# Mutations in a minibinder directed at human neudesin

The target was the cytochrome b5 heme-binding domain of human neudesin.

Target sequence: VRLFTEEELARYGGEEEDQPIYLAVKGVVFDVTSGKEFYGRGAPYNALTGKDSTRGVAKMSLDPADLTHDTTGLTAKELEALDEVF

Starting binder sequence: MLERDVTLSNGDDVRIELDAERDGDDVRFYVRAYNETTGRYSSREFTVPREEADNVNFLARPVELEDSNGERVPIFPQFGPSRIRRLLRRLQ

Folding the sequences together gives this model.
């Protein structure tokens, strides 16, 4: 498993057309390049890319407070659903 | 058919459904998201090769749904490989 630092992951936030687009959930990096209509530069869900967006994915939220890896306060149901993906 | 109920941060209740059918050498997935609070729904379909169907990257394929506040939110199906394999076995 390749580990990305926050700095390395930030390079894949959809700002450059010729770069893949990545986001991380619970530290696992997912390639979302095929979804660039949602994740690309200027696209609605771009804010989730280039970082660990565990919280935003778990809560299905684009609220600025949820654009983070922080799982504090997630319900047991939300945590369980996240774990099923893996 | 697989299904999962989630509650959005604004309190909306959403049901996510995943179904599949054979499409030649491929598998066609149907994702449906129902906002039970507003009565609205959204859906997406996509096809993957059969050998990739057990490990579909749903994060790359969100379904957009309007919540009760009028905000468009990404719905991530969150079904894992073991549940998907069970669903696919029924297509044989």
């Amino acid at each position: 498993v390749r580990l990305f630092t926050e700095e390395e992951l930030a390079r894949y936030g959809g700002e450059e057309e010729d770069q893949p687009i990545y986001l991380a959930v619970k530290g696992v990096v997912f390639d979302v390049t095929s979804g660039k209509e949602f994740y690309g530069r200027g696209a609605p869900y771009n804010a989730l890319t280039g970082k660990d967006s565990t919280r935003g994915v778990a809560k299905m939220s684009l609220d600025p407070a949820d654009l983070t890896h922080d799982t504090t306060g997630l319900t047991a149901k939300e945590l369980e659903a996240l774990d099923e993906v893996f | 058919m697989l299904e999962r109920d989630v509650t959005l941060s604004n309190g909306d209740d959403v049901r996510i459904e995943l179904d599949a059918e054979r499409d030649g050498d491929d598998v066609r997935f149907y994702v449906r998201a129902y906002n039970e609070t507003t009565g609205r729904y959204s859906s997406r379909e996509f096809t993957v090769p059969r050998e990739e169907a057990d490990n579909v990257n749903f994060l790359a394929r969100p379904v957009e749904l309007e919540d009760s506040n009028g905000e468009r939110v990404p719905i991530f199906p969150q079904f894992g490989p073991s549940r998907i394999r069970r669903l696919l076995r029924r297509l044989q």

Nothing here was measured; every structure and outcome is a computed prediction.

1. The first design introduced Phe76Trp into a binder loop, where phenylalanine had rested against the target's Val57 and Met60. The predicted effect was slightly positive. Tryptophan kept those partners, reached the target's Leu48 and hydrogen-bonded to its Tyr39, so the larger ring may have filled this hydrophobic site a little better. This design became the template, the best so far and the basis for further mutations.

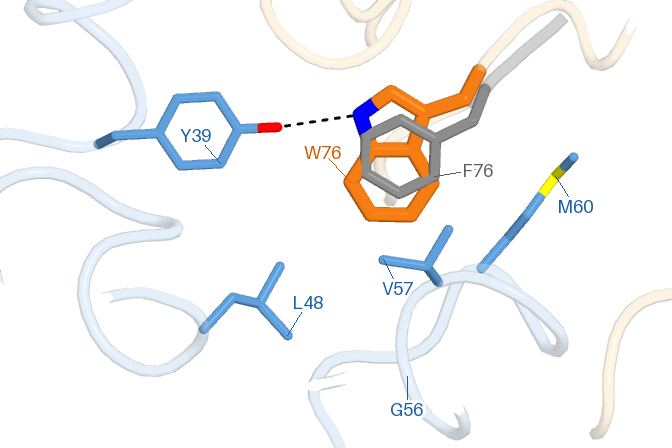
Phe76Trp, with the old side chain in gray, the new one in orange and target residues Tyr39, Leu48, Gly56, Val57 and Met60 in blue. In every panel, a dashed line is a polar contact in that particular model; a bond that most other predictions lack is treated as absent in the text.

2. Glu64Pro replaced a glutamate in the binder's fifth strand that lay against the target's Phe38 and Tyr45 and hydrogen-bonded to the latter. The modelled interface improved greatly, making this the new template. Proline gave up that bond but still touched both rings. Meanwhile, the backbone of binder Arg72 bonded to target Tyr45, and binder Pro62 reached target Tyr39. A rigid, nonpolar residue probably suited this aromatic patch better than a carboxylate, which is costly to strip of water.

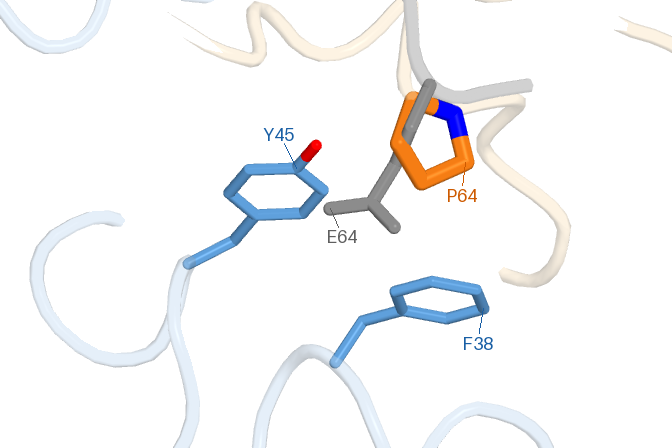
Glu64Pro beside the target's Phe38 and Tyr45.

3. Two loop mutations, Glu51Ser and Gln78Thr, were combined. Binder Glu51 had no lasting contact with neudesin, whereas Gln78 touched the target's Met60, Ala81 and Val85. The design ranked about level with the template, and neither mutation was kept. Ser51 stayed out of the interface, and Thr78 settled against target Glu84 and Val85. Gains elsewhere, such as binder Leu8 meeting target Met60, may have been offset by losses, including the salt bridge from binder Arg4 to target Glu84.

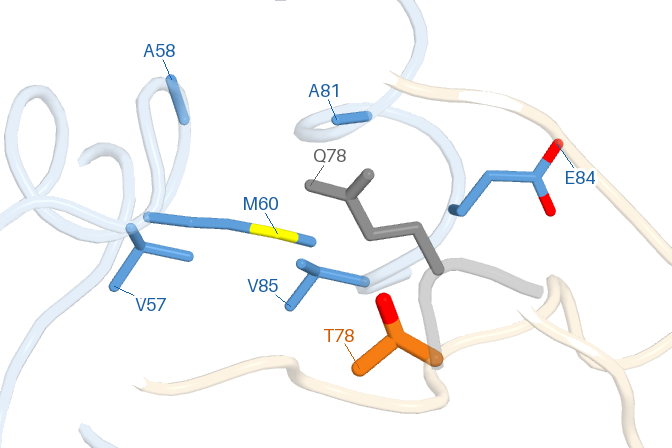
Gln78Thr with target residues Met60, Ala81, Glu84 and Val85.

4. Gln78Thr was next paired with Arg50Leu. The glutamine again started against the target's Met60, Ala81 and Val85, while binder loop residue Arg50 had no regular partner on the target. The pair was predicted to improve binding slightly and entered the template. Thr78 again met target Glu84 and Val85, Leu50 remained uninvolved, and binder Ser9 gained a hydrogen bond to target Lys59. Because the previous design also contained Thr78, the small advantage could not be assigned to threonine alone.

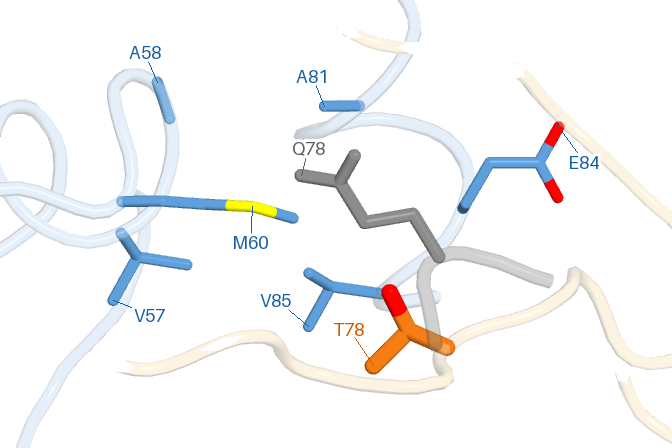
Gln78Thr among the target's Val57, Ala58, Met60, Ala81, Glu84 and Val85.

5. Tyr41Glu and Ser43Arg in the binder's fourth strand accompanied Arg61Tyr in a loop. None of the original residues consistently touched the target. This design ranked slightly higher, and all three mutations were carried forward. Of the new side chains, only Tyr61 reached neudesin, grazing its Ser34. Binder Asn57 gained contact with target Phe30, but binder Arg44 lost a salt bridge to target Glu37. The contacts offered no clear explanation for the gain.

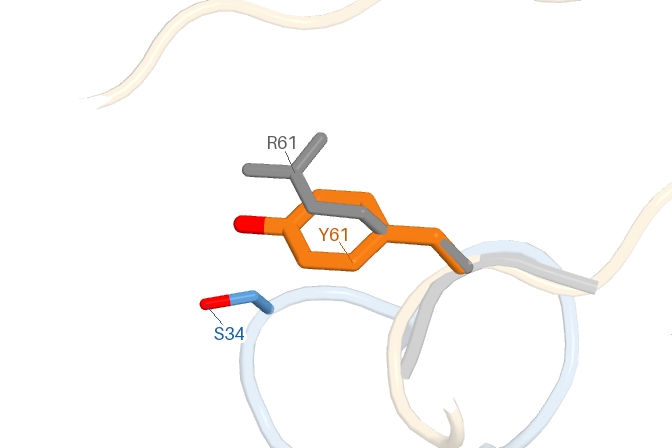
Arg61Tyr near the target's Ser34.

6. Ser9Pro replaced the binder loop serine that hydrogen-bonded to target Lys59. The computed effect was essentially neutral, and the template kept serine. Proline leaned against the same lysine, suggesting that nonpolar contact could stand in for the hydrogen bond, or that neither contributed much.

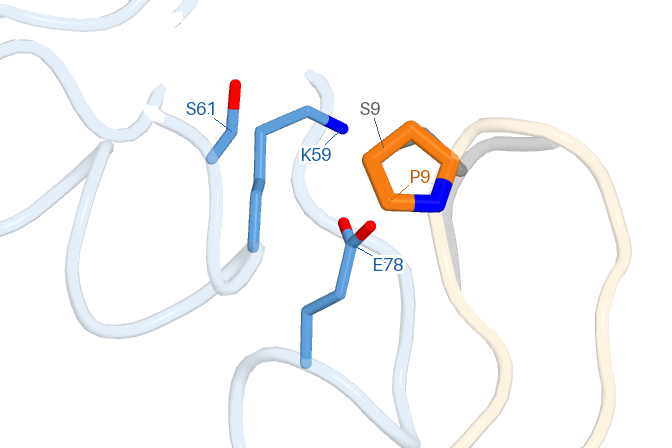
Ser9Pro with the target's Lys59, Ser61 and Glu78.

7. Asn57Lys and Leu59Tyr were made together in one binder loop. Asn57 had touched target Phe30 and hydrogen-bonded to the backbone of target Asp31. Leu59 had lain against the target's Phe30 and Val85, its own backbone bonding to target Tyr39. The predicted effect was strongly negative, and the pair was discarded. No reliable bound arrangement emerged. Lysine may have been too long to preserve the bond, or tyrosine too bulky for the leucine's site, but their effects could not be separated.

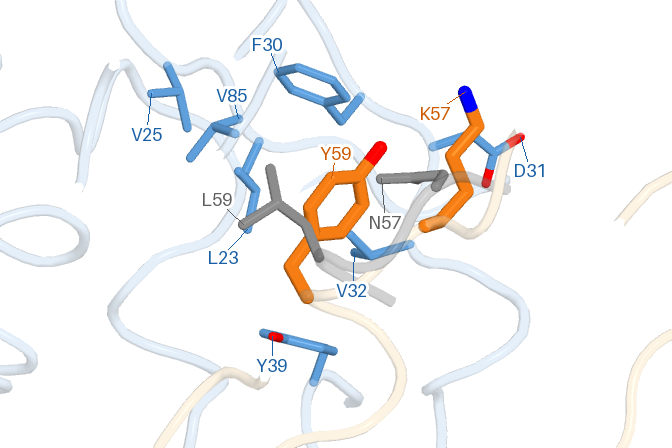
Asn57Lys and Leu59Tyr amid target residues Phe30, Asp31, Val32, Tyr39 and Val85.

8. Arg4Tyr altered a first-strand residue that touched target Glu84, and Pro62Tyr a loop residue nestled among the target's Phe38, Tyr39 and Tyr45. The design ranked far lower and was set aside. Its placement on neudesin was too uncertain for new contacts to be read. Crowding of the aromatic patch by binder Tyr62 was a plausible cause, although Arg4Tyr could also have contributed.

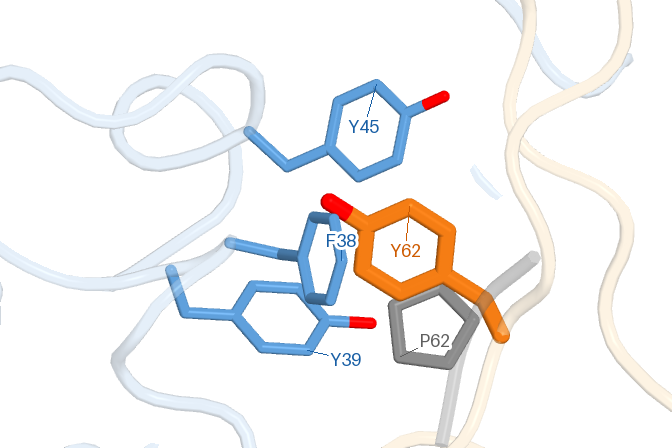
Pro62Tyr beside the target's Phe38, Tyr39 and Tyr45.

9. This design combined Ala60Tyr, Pro74Tyr and Arg83Lys. In the template, loop residue Ala60 touched target Val32, sixth-strand Pro74 met the target's Tyr45, Met60 and Leu62, and helix residue Arg83 just brushed target Glu84. The combination was computed to be highly unfavorable and was not retained. The binder could no longer be positioned with confidence. Tyrosine may not have fitted where compact residues had met the target, though no single mutation could be blamed.

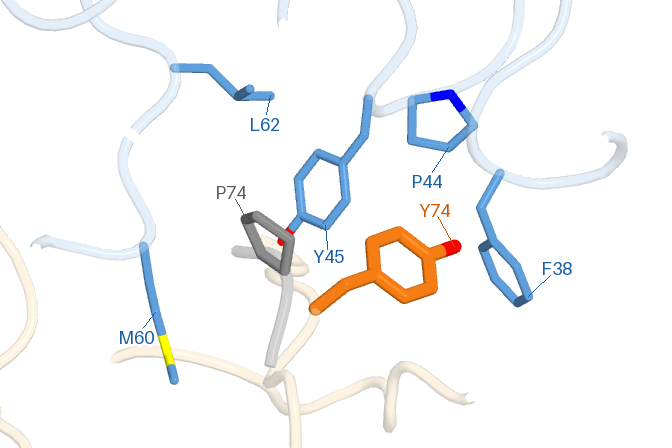
Pro74Tyr with target residues Phe38, Pro44, Tyr45, Met60 and Leu62.

10. Pro81Arg changed a residue at the start of the binder's helix that rested on target Phe86. The modelled interface improved slightly, and the mutation joined the template. Arginine only skimmed Phe86, but binder Gly80 gained a backbone-to-backbone hydrogen bond with target Glu84, and binder Trp76 reached target Gly56. Removing proline's constraint may have let the preceding loop settle closer to the target.

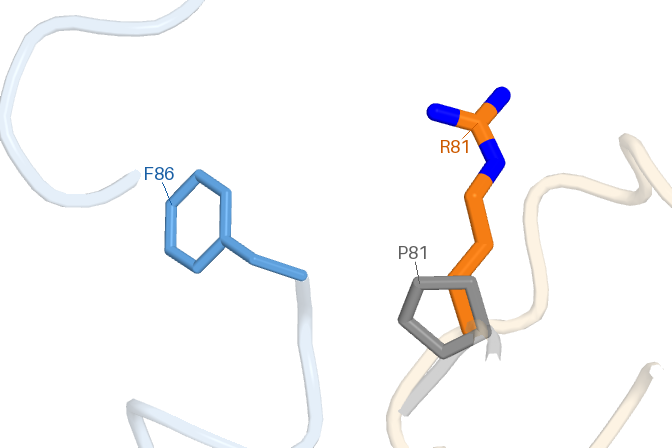
Pro81Arg next to the target's Phe86.

11. Thr78Ser removed a methyl group from the binder residue lying against target Glu84 and Val85. It was predicted to impair binding, so threonine stayed. Serine still touched Glu84 but no longer Val85, and the backbone hydrogen bond between binder Phe79 and target Glu84 was among the other losses. The methyl group had probably supplied hydrophobic contact that helped hold the loop in place.

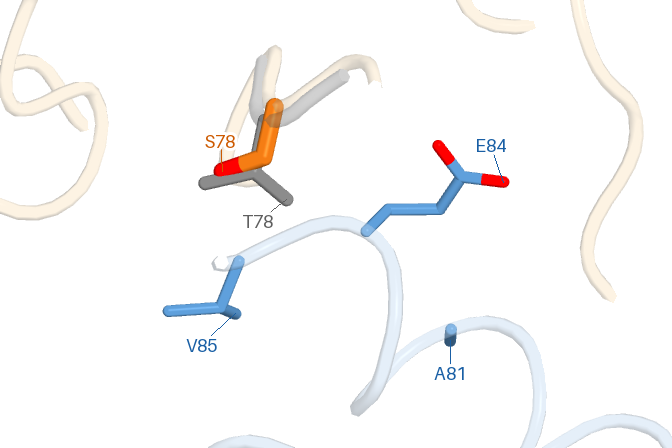
Thr78Ser with the target's Ala81, Glu84 and Val85.

12. Ser9Gln, Ala60Phe and Pro62Tyr were introduced together. On the target, the serine had bonded to Lys59, the alanine had touched Val32, and the proline had met Phe38, Tyr39 and Tyr45. The design ranked far below the template and was dropped. It yielded no trustworthy model of the complex. As in designs 8 and 9, an aromatic ring at binder position 60 or 62 may have lacked room, but neither position was mutated alone.

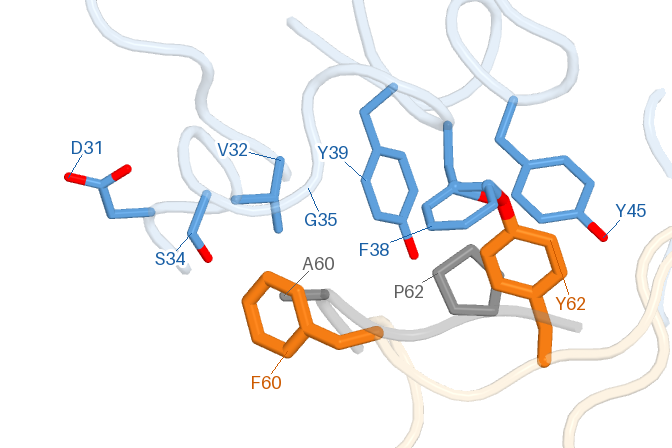
Ala60Phe and Pro62Tyr among target residues Val32, Phe38, Tyr39 and Tyr45.

13. Ile16Leu exchanged isomers in the binder's second strand, where isoleucine made only glancing contact with target Met60. The modelled interface deteriorated sharply, and isoleucine was retained. Leucine had no persistent target contact. The binder gained contacts with the target's Ser34 and Phe86 but lost others with its Gly56, Lys59 and Glu84. These shifts hardly explained so large a penalty; perhaps β-branched isoleucine, which favors strands, supported the binder's own fold.

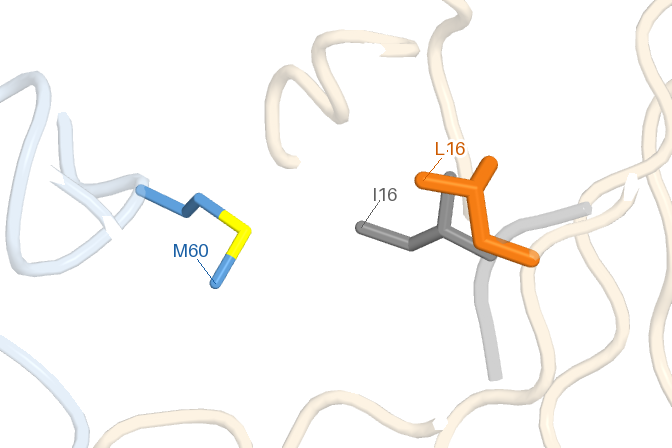
Ile16Leu near the target's Met60.

14. Pro74Phe, on its own, replaced the proline that sat against the target's Tyr45, Met60 and Leu62. It was predicted to impair binding severely and was not adopted. Phenylalanine kept Tyr45 and Leu62 but touched target Pro44 in place of Met60. Binder Leu8 also parted from Met60, and binder Pro62 from target Tyr39. The larger ring, or the loss of proline's rigidity, probably unseated neighboring parts of the interface.

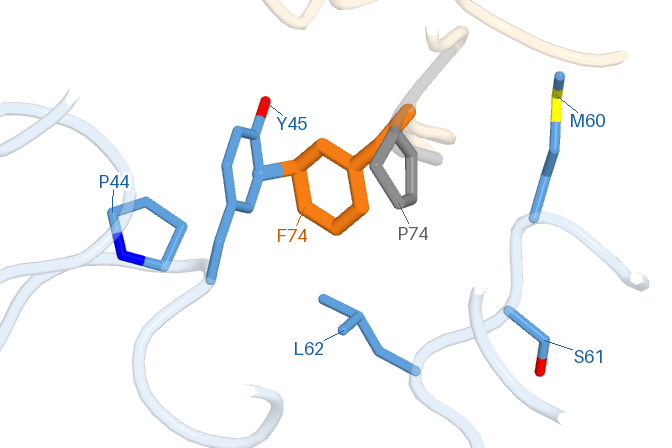
Pro74Phe with target residues Pro44, Tyr45, Met60, Ser61 and Leu62.

15. Trp76His altered the binder residue that hydrogen-bonded to target Tyr39 and contacted the target's Leu48, Gly56, Val57 and Met60. Predicted binding was little changed, and the template stood. Histidine retained only Val57 and Met60. However, binder Ile16 now pressed on Met60, and the backbone of binder Val73 bonded to target Tyr45, adjustments that may have compensated for the smaller ring.

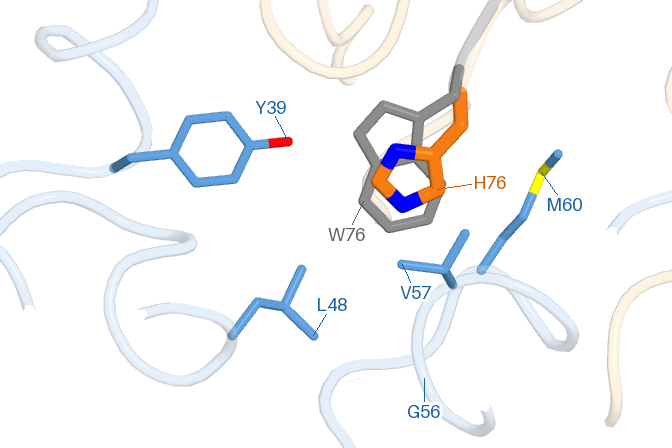
Trp76His amid the target's Tyr39, Leu48, Gly56, Val57 and Met60.

16. Trp76Leu put an aliphatic side chain in place of the same tryptophan, with its bond to target Tyr39 and its broad hydrophobic contact. The ranking was about the same, and tryptophan remained. Leucine touched only target Val57, but binder Pro74 took up target Leu48, and the binder's Ile16 and Val73 gained the same contacts as in design 15. Neighboring residues apparently could make up for a smaller side chain here.

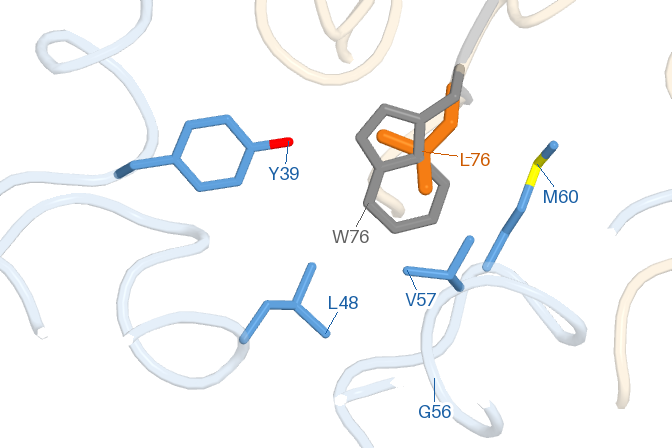
Trp76Leu with target residues Tyr39, Leu48, Gly56, Val57 and Met60.

17. Thr78Ile swapped a hydroxyl for an ethyl group on the binder residue touching target Glu84 and Val85. The mutation was computed to be unfavorable and was left out. Isoleucine kept both partners, yet binder Arg4, Ser9 and Trp76 lost contact with target Glu84, Lys59 and Gly56, respectively, while new polar contacts formed with target Glu37 and Tyr45. Extra bulk or the missing hydroxyl may have shifted the binder's seating.

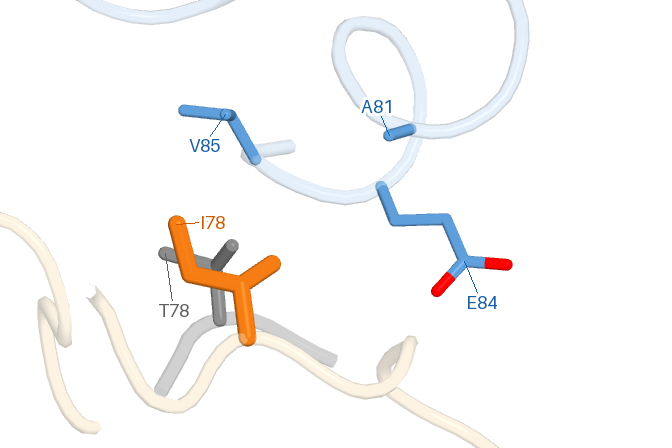
Thr78Ile beside the target's Ala81, Glu84 and Val85.

The best design overall was design 10, which carried Tyr41Glu, Ser43Arg, Arg50Leu, Arg61Tyr, Glu64Pro, Phe76Trp, Gln78Thr and Pro81Arg. It ranked far higher than the starting binder, and its interface was predicted with confidence.

Final binder sequence: MLERDVTLSNGDDVRIELDAERDGDDVRFYVRAYNETTGRESRREFTVPLEEADNVNFLAYPVPLEDSNGERVPIWPTFGRSRIRRLLRRLQ

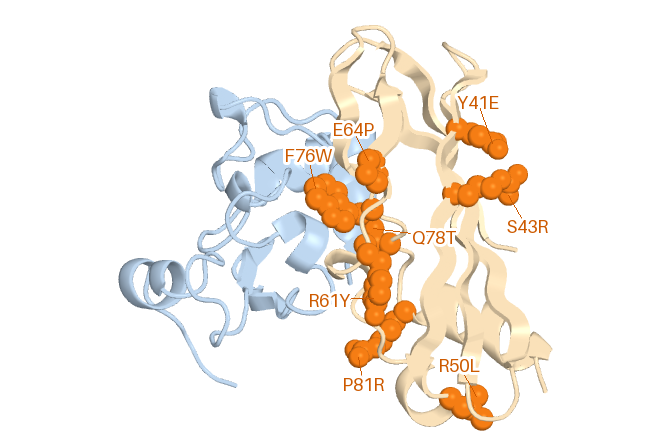
The whole final complex, with the target in pale blue, the binder in pale orange and side chains that differ from the start as orange spheres.

Against neudesin's aromatic patch of Phe38, Tyr39 and Tyr45, the predictions favored compact, nonpolar side chains, supplied by prolines at binder positions 62, 64 and 74. Proline in place of glutamate at 64 gave the only large gain. The hydrophobic surface around target Val57 and Met60 was more tolerant: tryptophan at binder position 76 was slightly preferred to phenylalanine, but histidine and leucine did about as well as tryptophan.

At target Glu84 and Val85, the predictions favored threonine over serine or isoleucine at binder position 78, alongside backbone hydrogen bonds from binder Phe79 and Gly80, and slightly preferred arginine to proline at 81. The binder's Asn57, Leu59 and Ala60 covered target Phe30 to Val32 with a short polar side chain, an aliphatic one and a very small one.

The clearest changes to avoid in the binder were phenylalanine at 74 and leucine at 16, even though Ile16 scarcely reached the target. Aromatic residues at 59, 60 or 62 and lysine at 57 also appeared only in designs that ranked far lower, but always with other mutations, so the predicted case against each was less certain.